The binder covered a helical surface of a hemerythrin domain-containing protein from Bacteroidota, where acidic side chains lay among polar, basic and hydrophobic ones. The binder was a nanobody, and it met this surface through its CDR2 and CDR3 loops.

Target sequence: MKKKIHIDDLHFEHVAWKNELAYQRDELKSFEHRLEEVAPRYTDKEVLKKVEHFQNQFIRHFEVLDILDHDINVHEDELSSFAKEHPVAVDHVQFHDHKDVREKVETQREIYQELKDEFLRFLTETM

Starting nanobody: QVQLVESGGGLVQAGGSLKVSCAASGRTISGYPMAWFRQAPGKEREFVSGIKIWGVTLYADSVKGRFTISRDNTKNTVSLQMDSLKPEDTAVYYCAASPDKKLLLNNIEGYAYWGQGTQVTVSS

Numbering runs sequentially along each chain and follows no antibody scheme. Every structure and every effect on binding described here came from computation, not experiment.

In the first round, p.Lys52Glu + p.Val56Ile was expected to weaken binding greatly. The binder's Lys52, in CDR2, had formed salt bridges with target Glu32 and Glu36, while nearby Val56 rested against target Lys29, Glu32 and His33. The variant had no reliable pose. Placing an acid beside two acids was the likely fault, although the swaps were not separated.

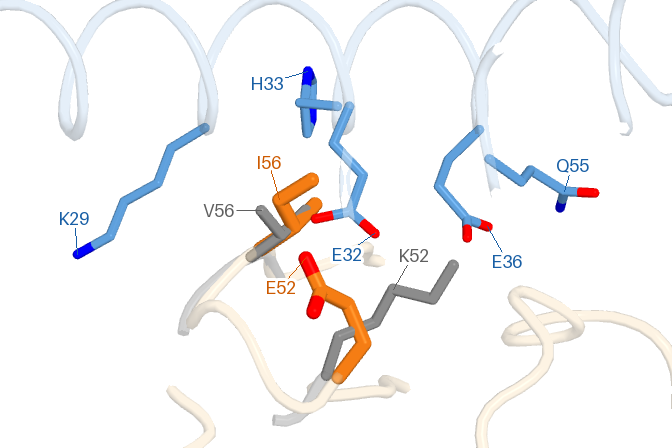
The swaps p.Lys52Glu + p.Val56Ile, overlaid on the earlier pose near target Lys29, Glu32, His33 and Glu36, with old side chains gray, new ones orange and target residues blue. The close-ups each come from a single predicted structure, whose polar contacts are dashed; the text follows the consensus of the predictions, so the two can differ.

Modelling p.Trp54Val + p.Lys102Ser suggested much poorer binding. In CDR2, Trp54 had lain against target Ile59, Phe62 and Glu63 and hydrogen-bonded to Asp66. In CDR3, Lys102 had paired with target Glu52 and contacted Gln55, Asn56 and Ile59. No convincing complex emerged, perhaps because valine offered neither tryptophan's broad face nor its side-chain hydrogen-bond donor.

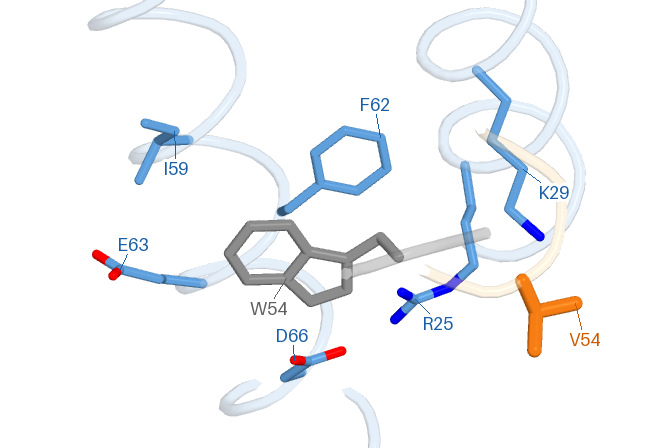
The swap p.Trp54Val, overlaid on the earlier pose near target Ile59, Phe62, Glu63 and Asp66.

When p.Lys52Asn + p.Lys102Leu was modelled, the complex was strongly destabilized. Both swaps removed a positive charge that had faced a target glutamate, and the binder's placement became uncertain. Asparagine, short and neutral, could not reproduce the salt bridges to target Glu32 and Glu36, but its share of the loss was unknown.

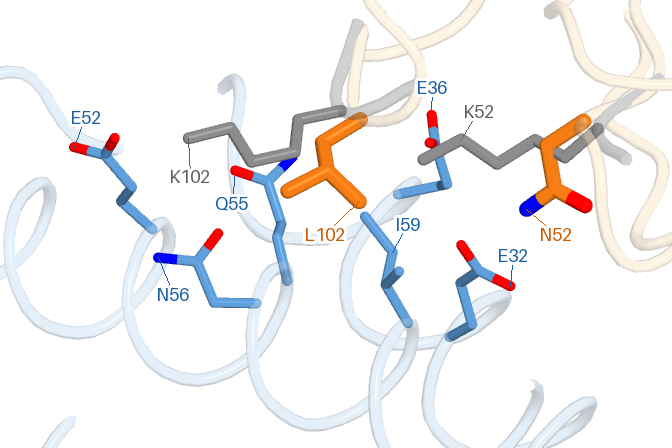
The swaps p.Lys52Asn + p.Lys102Leu, overlaid on the earlier pose near target Glu32, Glu36, Glu52 and Gln55.

Introducing p.Val56Arg + p.Lys102Thr sharply lowered the predicted affinity and left no dependable pose. Arginine may have been too bulky for valine's place, or repelled by target Lys29. Threonine also gave up the reach to target Glu52, so either swap could have contributed.

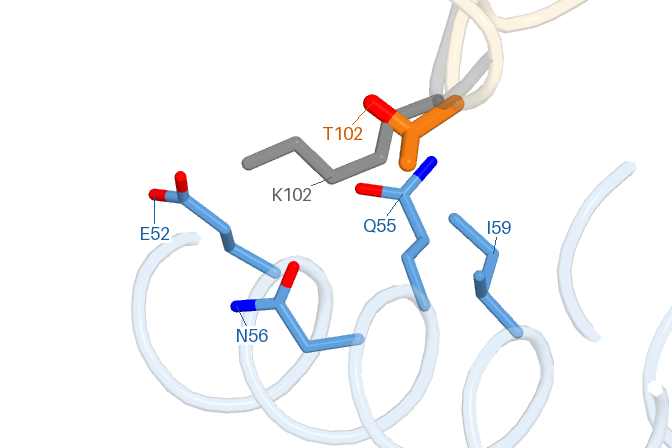
The swap p.Lys102Thr, overlaid on the earlier pose near target Glu52, Gln55, Asn56 and Ile59.

With p.Trp54Ser + p.Val56Ile, computed affinity fell steeply, and the nanobody found no settled position. Serine could cover little of the hydrophobic patch at target Ile59 and Phe62. That seemed a larger disturbance than adding one carbon at binder position 56, though both may have mattered.

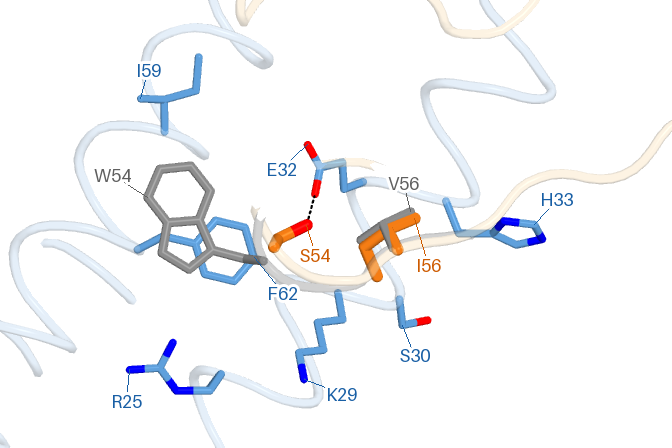
The swaps p.Trp54Ser + p.Val56Ile, shown with target Lys29, Glu32, His33, Ile59 and Phe62.

Predicted affinity after p.Leu58Lys + p.Lys102His stood far below that of the current lead, still the starting design. Leu58 of CDR2 had only grazed target His33, Glu36 and Glu37. A lysine might have suited those acids, while histidine probably forfeited the salt bridge to target Glu52, but no trustworthy pose showed what either did.

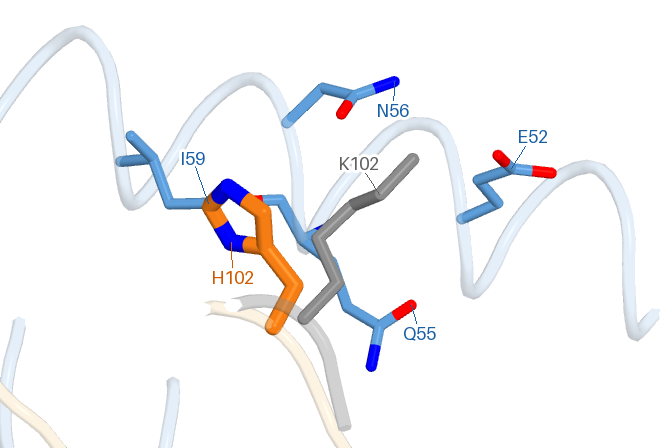
The swap p.Lys102His, overlaid on the earlier pose near target Glu52, Gln55, Asn56 and Ile59.

The pair p.Leu58Ser + p.Gly110Ala was expected to weaken binding severely, and it yielded no credible pose. The contacts did not explain this, since Leu58 was peripheral and Gly110, in CDR3, had no consistent contact with the target. An effect on the shape of the loops was possible.

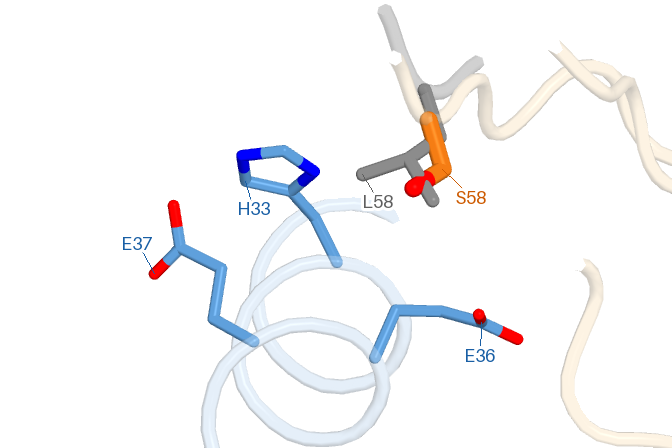
The swap p.Leu58Ser, shown with target His33, Glu36 and Glu37.

Modelling p.Lys102Ser + p.Asn106Met suggested better binding, and this variant became the current lead. Ser102 retained the packing and backbone hydrogen bond with target Gln55 but lost lysine's contacts with Glu52, Asn56 and Ile59. Met106, in CDR3, brushed target Glu36 as well as Pro40, and the binder's Leu104 gained packing against Gln55.

A smaller residue at 102 may have let the loop settle differently, although neither swap could be credited alone. The salt bridge to target Glu52 appeared dispensable here, which pointed to the loss of Trp54 as the likelier trouble in the second round.

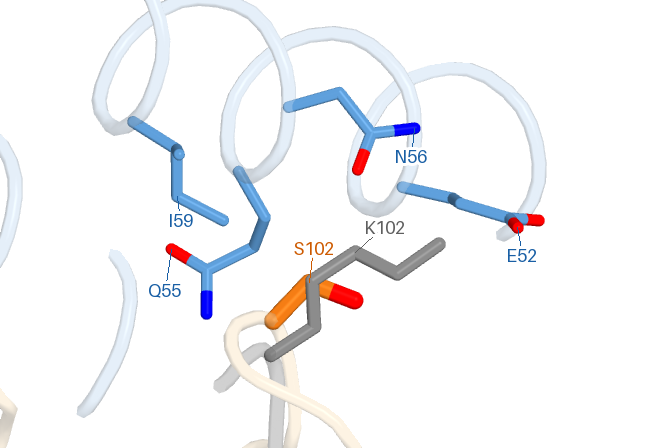
The swap p.Lys102Ser, shown with target Glu52, Gln55, Asn56 and Ile59.

When p.Leu58Glu + p.Leu104Lys was modelled on this new lead, the complex was greatly destabilized and lacked a clear pose. Leu58 had by now been resting on target Glu36, and Leu104 on Glu36, Ala39, Val51 and Gln55. The swaps plausibly set one acid against another and pushed a charge onto a partly hydrophobic patch.

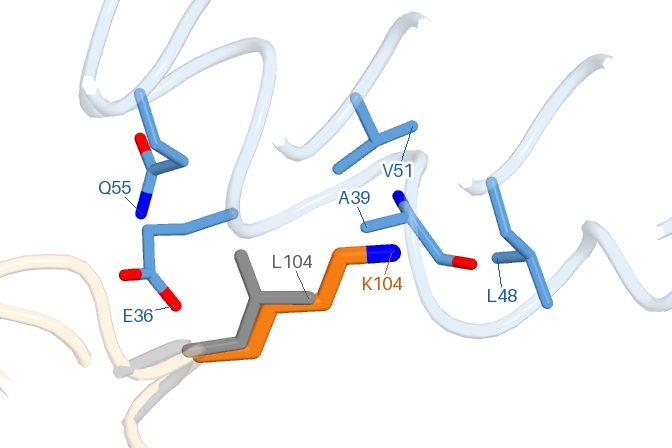
The swap p.Leu104Lys, overlaid on the earlier pose near target Glu36, Ala39, Val51 and Gln55.

Introducing p.Lys52Arg + p.Ser102Ala raised the predicted affinity, and both swaps were carried forward into the current lead. Arg52 kept the salt bridges to target Glu32 and Glu36 and additionally packed against Gln55. Ala102 still touched Gln55, though the backbone hydrogen bond was gone. Arginine's longer reach and broad charged group may have suited the paired acids, but its effect was not isolated from alanine's.

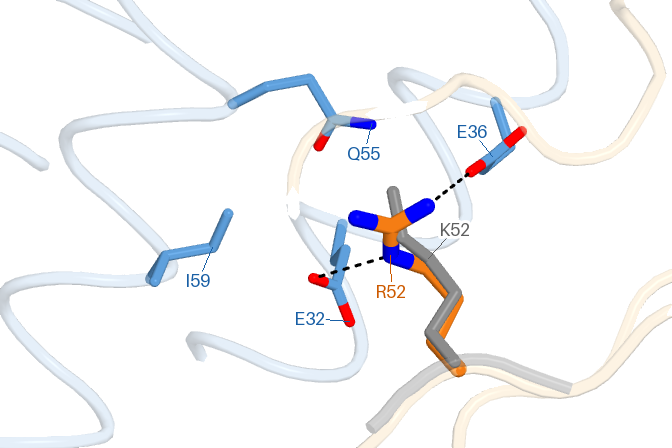
The swap p.Lys52Arg, shown with target Glu32, Glu36, Gln55 and Ile59.

With p.Leu104Ile + p.Leu105His, computed affinity dropped a long way, and no firm pose remained. In the current lead, Leu104 lay against target Ala39 and Val51, while Leu105 packed on Glu36 and hydrogen-bonded to it through the backbone. Isoleucine's earlier branching or histidine's polar ring could have unsettled this stretch of CDR3.

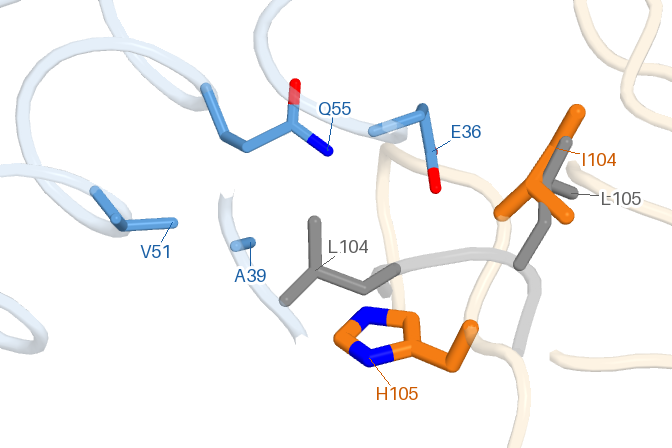
The swaps p.Leu104Ile + p.Leu105His, overlaid on the earlier pose near target Glu36, Ala39, Val51 and Gln55.

Predicted affinity after p.Arg52Thr + p.Leu104Pro stood far below that of the current lead, with the binding geometry unresolved. Threonine removed the charge that had joined target Glu32 and Glu36. Proline, which constrains the backbone, may also have distorted the loop beside target Ala39 and Val51.

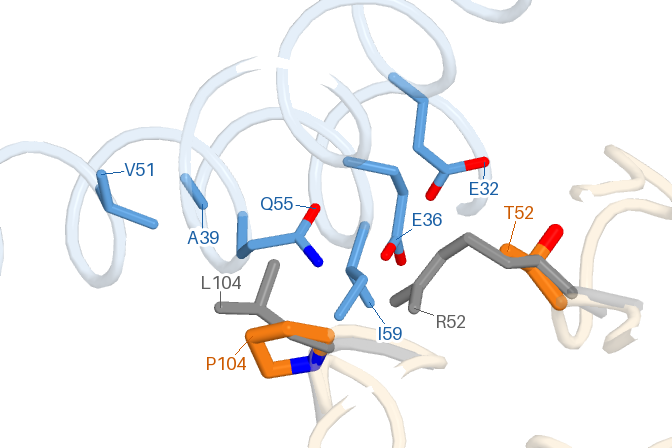
The swaps p.Arg52Thr + p.Leu104Pro, overlaid on the earlier pose near target Glu32, Glu36, Ala39 and Val51.

The pair p.Trp54Tyr + p.Leu104Val was expected to weaken binding greatly. Although both swaps preserved the general character of the side chain, no reliable complex formed in the model. Tyrosine may not have matched tryptophan's span from target Ile59 to Asp66, and valine may have fallen short of Ala39 and Val51.

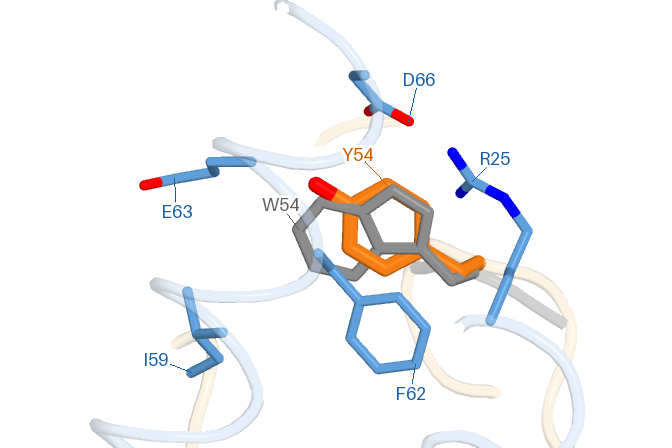
The swap p.Trp54Tyr, overlaid on the earlier pose near target Ile59, Phe62, Glu63 and Asp66.

Modelling p.Ala102Lys + p.Leu104Phe suggested much poorer binding. Lys102 recovered its salt bridge to target Glu52, its hydrogen bonds to Gln55 and Asn56, and its packing on Ile59. Phe104 touched target Glu36 and Gln55 as well as Ala39 and Val51. Elsewhere, however, the binder's Arg52 stopped packing against Glu36, and its Lys101 against Ile59. The larger side chains may have gained local contacts at the expense of the overall fit.

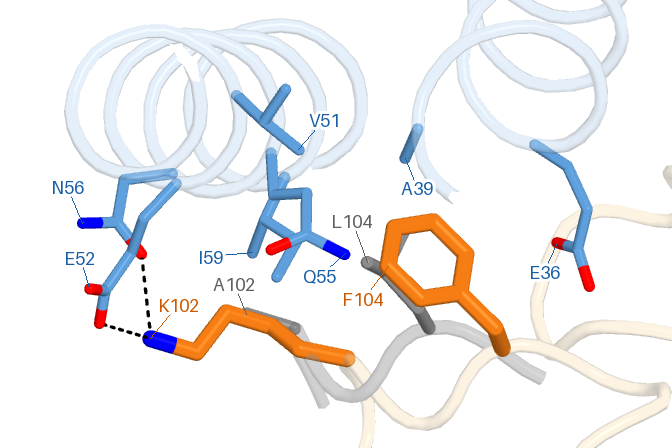
The swaps p.Ala102Lys + p.Leu104Phe, shown with target Glu36, Ala39, Val51, Glu52 and Gln55.

When p.Arg52Asn + p.Val56Ile was modelled, the complex was strongly destabilized and could not be placed with confidence. Losing the salt bridges to target Glu32 and Glu36 was the probable cause, consistent with every other removal of this positive charge. Isoleucine at binder position 56 had never been tested alone, so its role stayed uncertain.

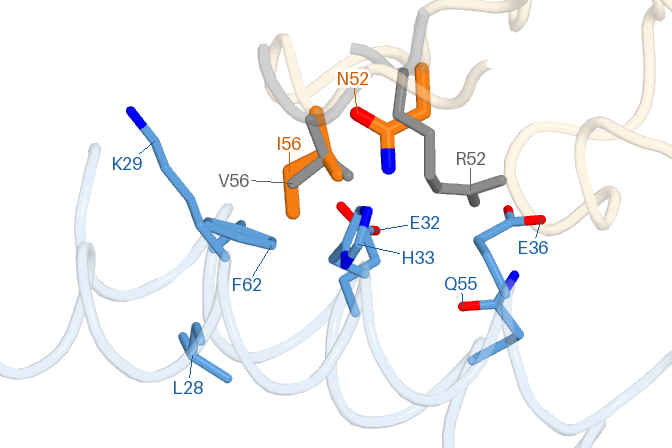
The swaps p.Arg52Asn + p.Val56Ile, overlaid on the earlier pose near target Lys29, Glu32, His33 and Glu36.

The best design overall came from the tenth round and differed from the start by p.Lys52Arg + p.Lys102Ala + p.Asn106Met. It was predicted to bind far better than the starting nanobody, with moderate confidence in the modelled interface.

Final nanobody: QVQLVESGGGLVQAGGSLKVSCAASGRTISGYPMAWFRQAPGKEREFVSGIRIWGVTLYADSVKGRFTISRDNTKNTVSLQMDSLKPEDTAVYYCAASPDKALLLMNIEGYAYWGQGTQVTVSS

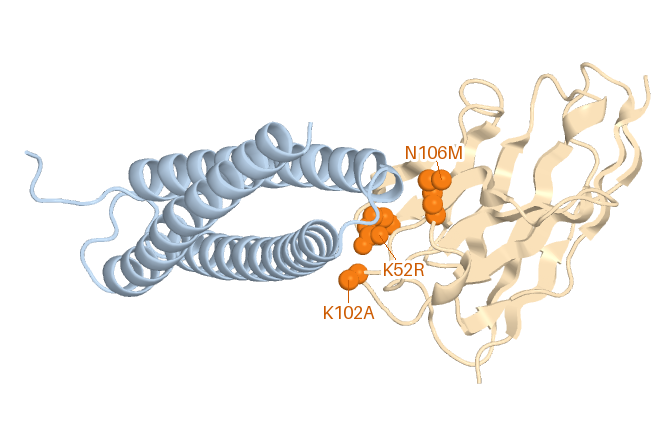
The whole final complex, with the target pale blue, the binder pale orange and side chains that differ from the start as orange spheres.

For this target, the predictions favored a long, positively charged side chain at binder position 52, arginine in the best design, between target Glu32 and Glu36. They favored tryptophan at 54 to cover target Ile59 and Phe62 and reach Asp66, and leucine at 104 against Ala39 and Val51. A small residue at 102, alanine or serine, suited the place beside target Gln55 when those anchors were intact. The binder's Val56, Leu58 and Leu105 completed the packing along the target helix from Lys29 to Glu36, and its Lys101, never varied, paired with target Glu63. Met106 was carried along without a firm contact of its own.

The predictions disfavored variants with a neutral or acidic residue at 52, a smaller side chain at 54, or any tested replacement for leucine at 58 or 104. Because every round combined two swaps, these preferences remained inferences. Extra contacts alone did not secure better predicted binding, and they seemed worth seeking only where the charge pairing and hydrophobic fit were preserved.